Researcher: An exposed leucine juts from a strand in this site on the target, a Primosomal protein N C-terminal domain-containing protein from Bacillaceae.

The target sequence is: MTLITVAHQEAPAAAKTAEKIAAYMRKQLSNEAVVLGPVASPIARLHDRYRYQCMIKYKREPNVTAALKAVIDRYQADAAHGGAAITVDTNPYMMM

The starting minibinder, a leading loop followed by two helices, is: MRRRDLFSEEEMREFREMRRRHLRFLERLERGEASPEEEAEFFAEAGAAYAEFLARVRRRWEEE

In silico complex, binder last:
Amino acid sequence: MTLITVAHQEAPAAAKTAEKIAAYMRKQLSNEAVVLGPVASPIARLHDRYRYQCMIKYKREPNVTAALKAVIDRYQADAAHGGAAITVDTNPYMMM
Amino acid sequence: MRRRDLFSEEEMREFREMRRRHLRFLERLERGEASPEEEAEFFAEAGAAYAEFLARVRRRWEEE
């Protein structure tokens, strides 16, 4: 199970970025994977930022790591220039 | 593989409702039709509902 959290100062901007990421992941993964969301994260506001989250469940998806890397690479520079910040959690032990 | 193995029908129904409520609220927010108080209440309630859903899904996954 993988969680993707998208944070931005403005809720619509976080939501739009999260929608784009969810759509991308649905296209990259097989129809045996399920992409849920985005919805407000469990901690929906933190340090004046709104947080949205997508959940991806799968048993066997060889493409998941490459797809996640592409998402991180695509948005990493945007965060430095006022864009949304992206966090990926592939370990269910980690906090939401 | 079937989606039932990843999420139960009840889990999917529950999530679709959370998703629908979220989209409706976002439309109101973009139209300027939500007060700051309504916004704070929505995100607090939505976050709590999703946190409980996520905890149940994580527990079920770990038992498999």

Modeller: Every structure and binding outcome here is a computed prediction, and none is measured. Each round alters the best design so far, the reference, and is compared with it.

Researcher: What is the expected affinity change for p.Arg19Ile with p.His22Val, in the binder's first helix?

Modeller: A large decrease is predicted, with no reliable bound pose. In the reference, binder Arg19 forms a salt bridge with target Glu19 and a hydrogen bond to the Pro38 backbone, while binder His22 rests against target Tyr52. Short, branched hydrocarbons cannot make such polar bonds, though either change could be responsible.

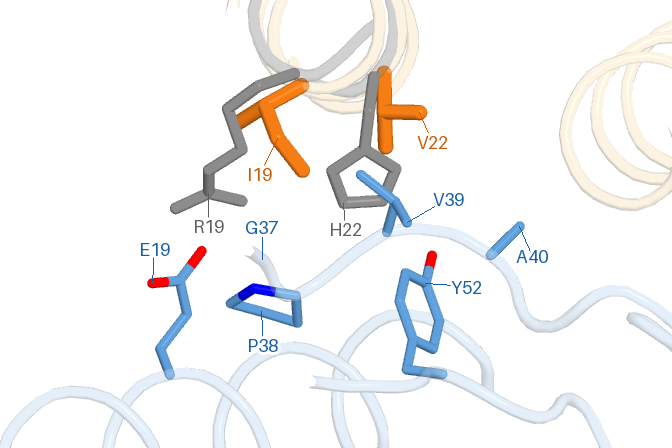
Changes p.Arg19Ile and p.His22Val are overlaid on the reference pose, with old side chains gray, new ones orange and target residues, including Glu19, Pro38 and Tyr52, blue. The close-ups each come from a single predicted structure, whose polar contacts are dashed; the description keeps to bonds found in a majority of the models.

Researcher: Could p.Leu23Arg and p.Ala51Met, one in each helix, cost the binder some of its grip?

Modeller: Yes, the predicted grip loosens greatly, and the binder's placement becomes uncertain. Binder Leu23 only grazes target Glu19, whereas binder Ala51 sits against target Pro42. Methionine may be too bulky there, but this round cannot separate the changes.

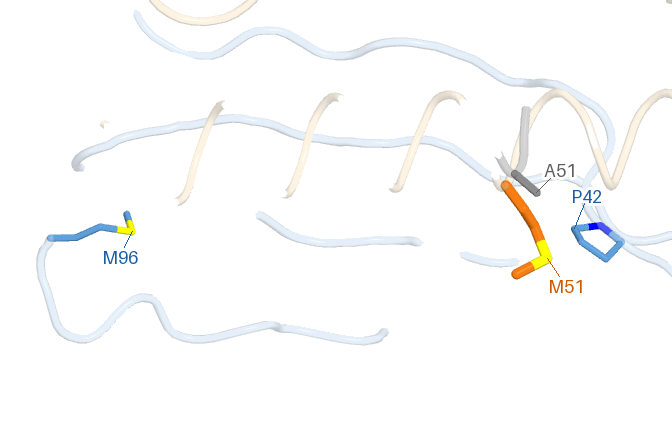
Change p.Ala51Met is shown with target Pro42 and Met96.

Researcher: Is binding gained or reduced with p.Asp5Lys, in the leading loop?

Modeller: Neither; it is predicted to be about the same, so the reference stays. Binder Asp5 merely brushes target Lys59, and its replacement finds no lasting partner. Binder Arg3 also leaves target Val34, apparently at little cost.

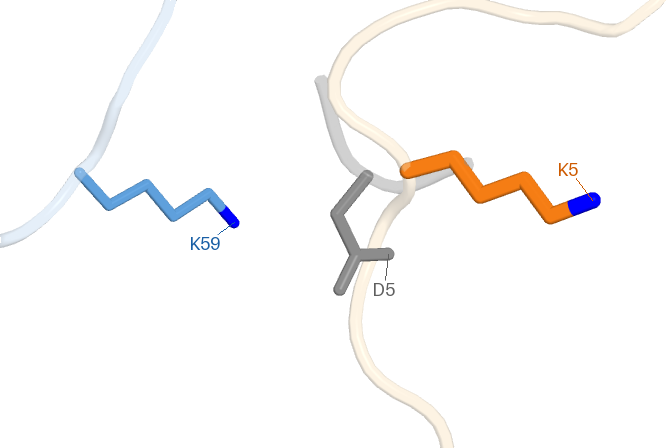
Change p.Asp5Lys is shown beside target Lys59.

Researcher: If p.Phe7Tyr and p.Phe15Gln went into the binder, would the complex be more or less stable?

Modeller: Much less stable in the prediction, with no dependable pose. Binder Phe7, in the loop, covers target Val34, Leu36, Met55 and Lys57, and binder Phe15, in the first helix, covers target Leu36, Gly37 and Val39. Both changes bring polar groups onto a largely greasy surface, a plausible penalty for either.

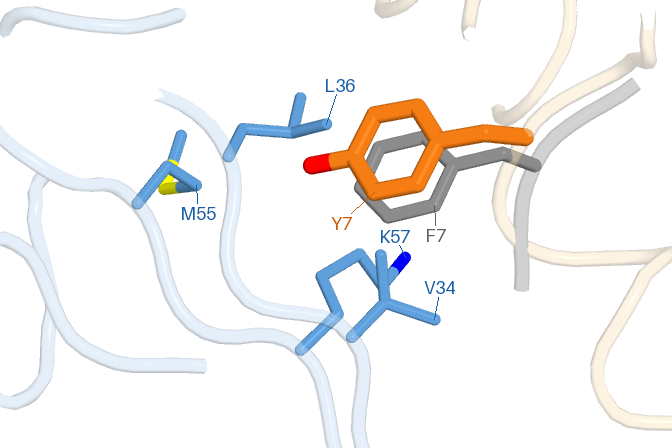
Change p.Phe7Tyr appears among target Val34, Leu36, Met55 and Lys57.

Researcher: Weaker or stronger: the binder with p.Phe53Val, in the second helix?

Modeller: Weaker, as modelled. Binder Phe53 reaches target Leu36 and Met55, but valine seems too short to keep hold of either. Binder Phe15 and Val57 pick up target Met55, while Phe15 loses target Gly37, and that rearrangement apparently fails to replace the ring.

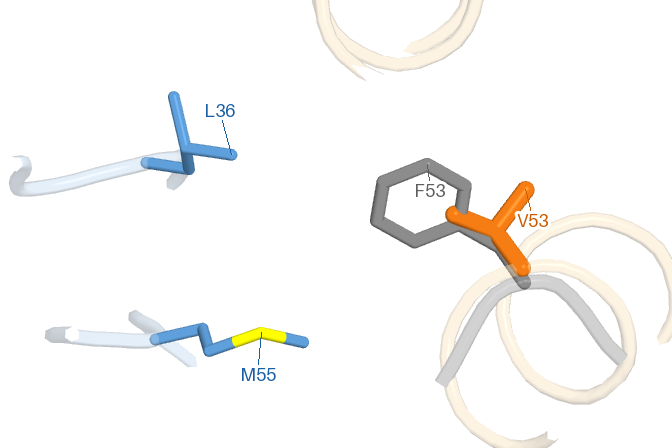
Change p.Phe53Val is drawn with target Leu36 and Met55.

Researcher: Predict the outcome of p.Phe7Trp on complex formation.

Modeller: Complex formation is predicted to be strongly disfavoured. Tryptophan keeps target Leu36 and Met55 but loses Val34 and Lys57. Nearby, binder Leu6 loses its backbone hydrogen bond to target Lys57 and its contact with Tyr58, suggesting that the larger ring displaces the loop. Gains elsewhere, including a salt bridge from binder Glu30 to target Lys16, do not compensate.

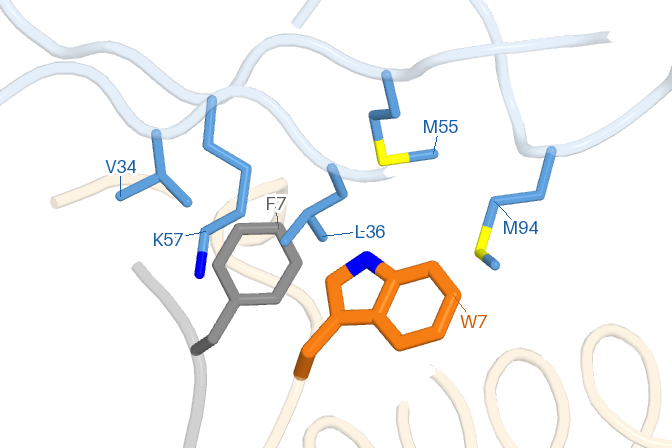
Change p.Phe7Trp is shown with target Val34, Leu36, Met55 and Lys57.

Researcher: What is the expected affinity change for p.Met1Arg, at the binder's tip?

Modeller: None to speak of is expected, so it is not kept. The methionine has no settled contact in the reference, and arginine only skims target Glu32 and Lys59, probably too loosely for its charge to matter.

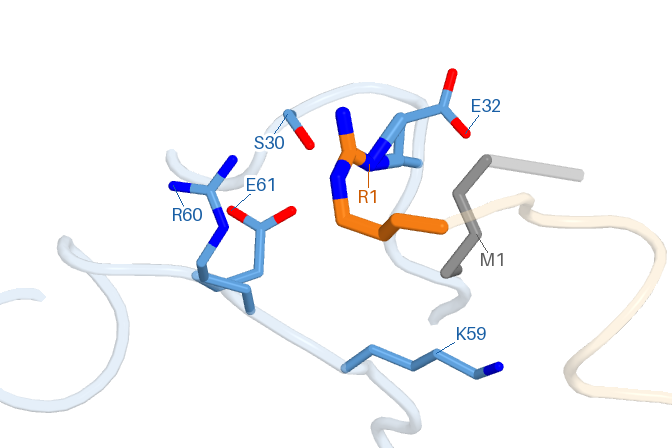
Change p.Met1Arg appears near target Glu32 and Lys59.

Researcher: Could p.Ala51Glu with p.Arg58Phe, both in the second helix, cost the binder some grip?

Modeller: Yes, the computed grip loosens. Binder Glu51 still meets target Pro42. Binder Phe58 keeps target Met1 and adds Leu3 and Pro92, but gives up arginine's hydrogen bond to the target Met94 backbone, and binder Val57 leaves target Lys57. The cost could lie in these losses or in placing a charge against proline.

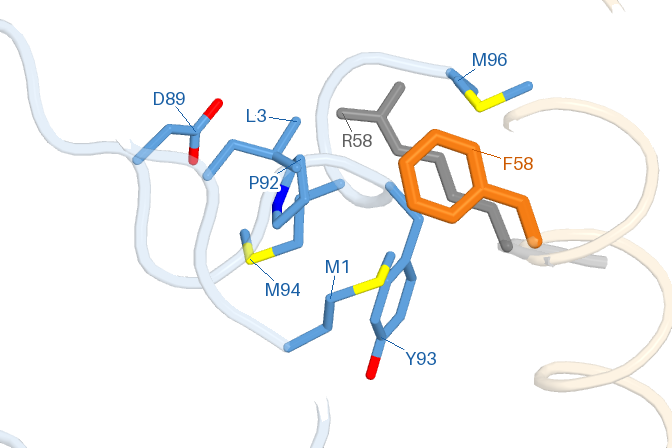
Change p.Arg58Phe is drawn with target Met1, Leu3, Pro92 and Met94.

Researcher: Is binding gained or reduced with p.Phe15Tyr and p.Arg58Tyr?

Modeller: Reduced, by prediction. Binder Tyr15 gains a hydrogen bond to the target Gly37 backbone but loses Val39. Binder Tyr58 touches target Met1 and Pro92, without the bond to Met94. Contacts shift elsewhere too, with binder Phe53 leaving target Met55, so the blame is hard to place.

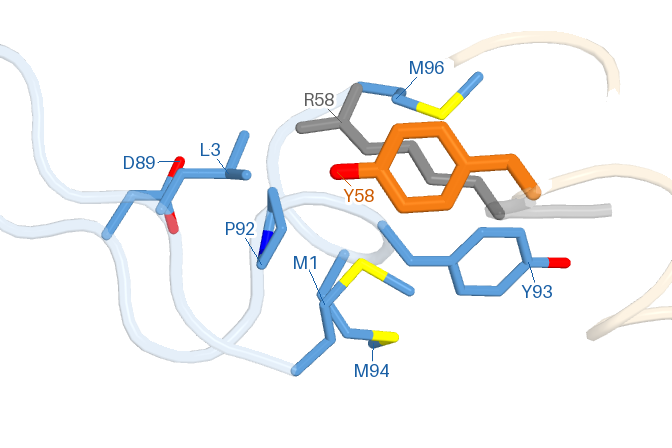
Change p.Arg58Tyr is shown near target Met1, Pro92 and Met94.

Researcher: With p.Leu6Tyr and p.Arg19Tyr, would the complex be more or less stable?

Modeller: More stable in the prediction, and this becomes the reference. In the loop, binder Tyr6 keeps most of leucine's packing and trades the hydrogen bond with target Lys57 for one to the Lys59 backbone. Binder Tyr19 replaces the salt bridge to target Glu19 with a hydrogen bond and still lies along Gly37, Pro38 and Val39. A flat ring with a polar tip seems to suit such partly polar surfaces, though neither change can take the credit alone.

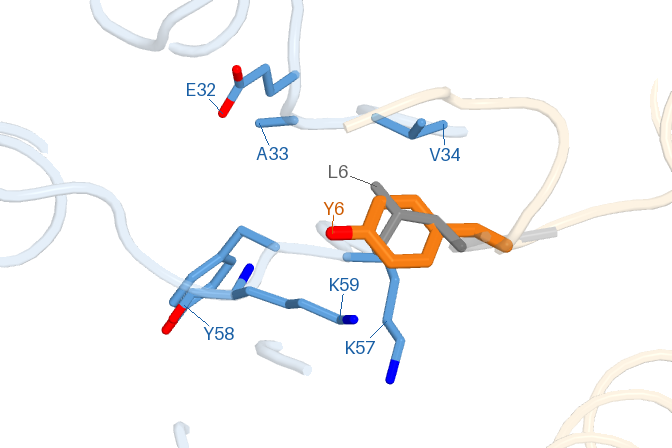
Change p.Leu6Tyr appears with target Val34, Lys57, Tyr58 and Lys59.

Researcher: Weaker or stronger: the binder with p.Glu39Gln and p.Phe43Asn, in the second helix?

Modeller: Far weaker in the prediction, and no pose is trustworthy. In the reference, binder Glu39 hydrogen-bonds to target Tyr50, and binder Phe43 nestles among target Ala11, Ala40, Ala44, Tyr50 and Tyr52. Glutamine can still form hydrogen bonds, so the missing ring is the likelier cause, although this pair cannot establish that.

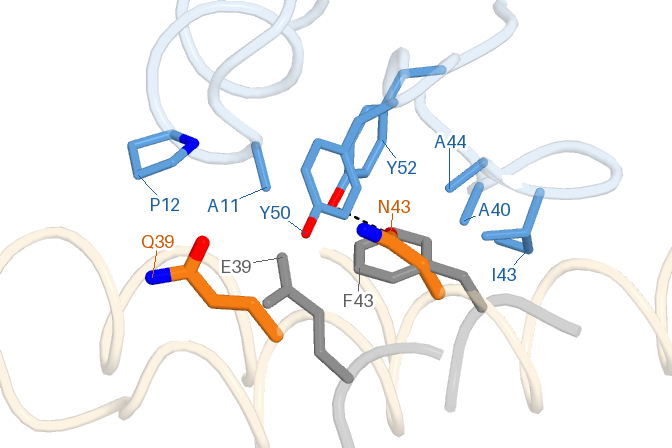
Changes p.Glu39Gln and p.Phe43Asn are drawn with target Ala40, Ala44, Tyr50 and Tyr52.

Researcher: Predict the outcome of p.Phe15Tyr on its own.

Modeller: Complex formation is predicted to be disfavoured. The ring keeps target Leu36, Gly37 and Val39 and adds a hydrogen bond to the Gly37 backbone. However, binder Tyr6, Leu26 and Arg58 lose their packing against target Lys59, Ala15 and Met1, respectively. Making room for the hydroxyl may nudge the whole binder.

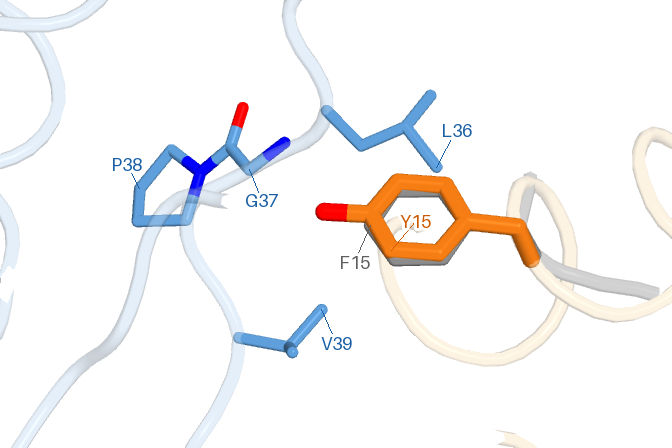
Change p.Phe15Tyr is shown along target Leu36, Gly37, Pro38 and Val39.

Researcher: What is the expected affinity change for p.Met12Leu with p.Phe43Asn?

Modeller: A large computed decrease, without a clear pose. Binder Met12, in the first helix, leans on target Leu36, and leucine would at least preserve its hydrophobic character. Suspicion again falls on the loss of binder Phe43.

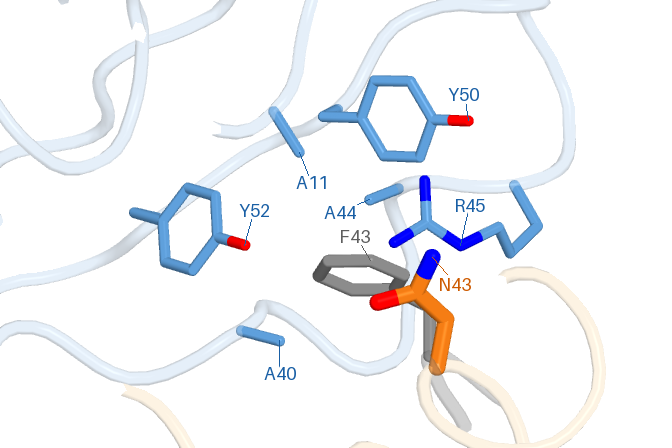
Change p.Phe43Asn appears among target Ala11, Ala40, Ala44, Tyr50 and Tyr52.

Researcher: Could p.Phe43Asn alone cost the binder some grip?

Modeller: Yes, the predicted grip loosens sharply, and the binder finds no convincing seat. This change is therefore sufficient for the loss, leaving its earlier partners unjudged. A small polar amide probably cannot fill a hollow lined with alanines and tyrosine rings.

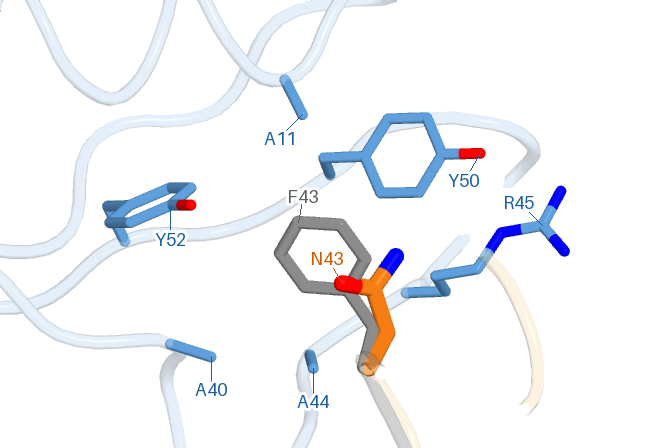
Change p.Phe43Asn is overlaid on the reference pose beside target Ala40, Ala44, Tyr50 and Tyr52.

Researcher: Is binding gained or reduced with p.Phe15Tyr and, in the second helix, p.Tyr50Asn?

Modeller: Neither; predicted binding is about unchanged, and the reference stays. Binder Tyr15 again bonds to target Gly37. Binder Asn50 loses target Ser41 but keeps Val39, Pro42 and the hydrogen bond to Gln53, and adds one to the Ala40 backbone. Since p.Phe15Tyr alone does worse, the asparagine may be offsetting it.

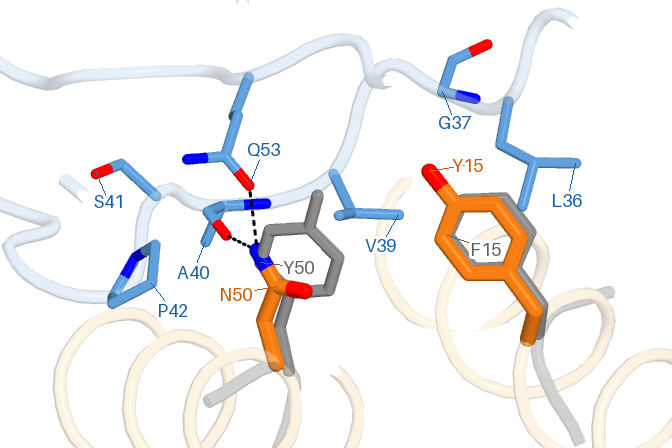
Changes p.Phe15Tyr and p.Tyr50Asn are drawn with target Gly37, Val39, Ala40, Pro42 and Gln53.

Researcher: If p.His22Asn went into the first helix, would the complex be more or less stable?

Modeller: Much more stable, as modelled, and this becomes the reference. Binder His22 simply rests against target Ala40 and Tyr52. Asparagine hydrogen-bonds to both the Ala40 backbone and Tyr52 while touching target Val39. Its compact amide, which both donates and accepts hydrogen bonds, appears to match these polar groups.

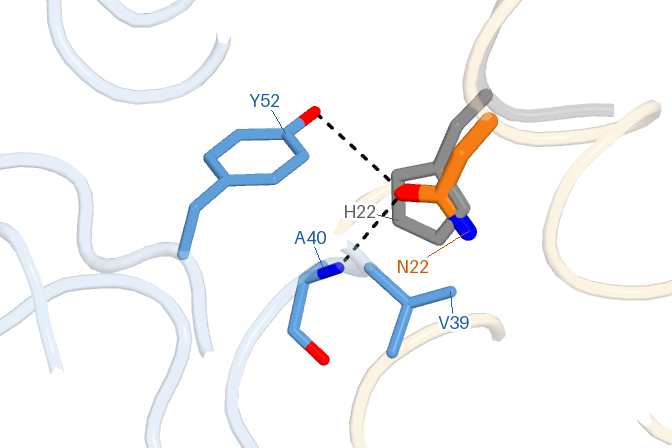
Change p.His22Asn is shown with target Val39, Ala40 and Tyr52.

Researcher: Weaker or stronger: the binder with p.Phe7Leu and p.Ala51Pro?

Modeller: Far weaker by prediction, with the pose left in doubt. Leucine may cover target Val34, Leu36 and Met55 less fully than the ring, and proline could kink the second helix where it meets target Pro42. Either might explain the result.

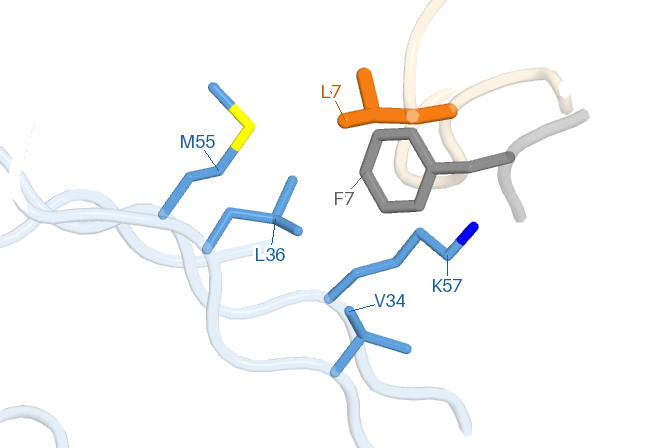
Change p.Phe7Leu appears with target Val34, Leu36, Met55 and Lys57.

Researcher: Which design comes out best overall?

Modeller: The one carrying p.Leu6Tyr, p.Arg19Tyr and p.His22Asn. It is predicted to bind far better than the start, with a confidently modelled interface.

Its sequence is: MRRRDYFSEEEMREFREMYRRNLRFLERLERGEASPEEEAEFFAEAGAAYAEFLARVRRRWEEE

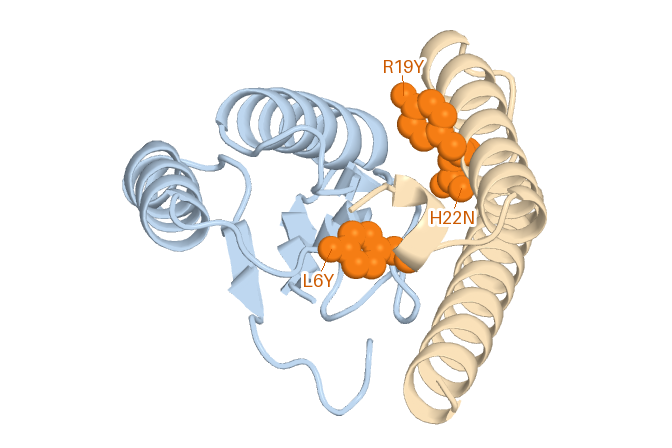
The final complex shows the target in pale blue, the binder in pale orange and side chains that differ from the start as orange spheres.

Researcher: What does this target want from a binder?

Modeller: The predictions favour phenylalanine on its hydrophobic patches: binder Phe7 and Phe15 around the exposed target Leu36, and binder Phe43 in the hollow by target Tyr50 and Tyr52. Between those patches they favour well-placed polar groups, most clearly binder Asn22, bonding to target Ala40 and Tyr52. Tyrosines at binder positions 6 and 19 are favoured as a pair, reaching the target's Lys59 backbone and Glu19. The changes at binder positions 1 and 5 matter little.

The predictions disfavour a larger ring at binder position 7, an added hydroxyl at 15, a small polar residue at 43 and, in the starting design, valine at 53. Binder Ala51 and Arg58 also look worth keeping, though that evidence comes only from paired changes. An extra hydrogen bond seems to help when the surrounding packing largely survives.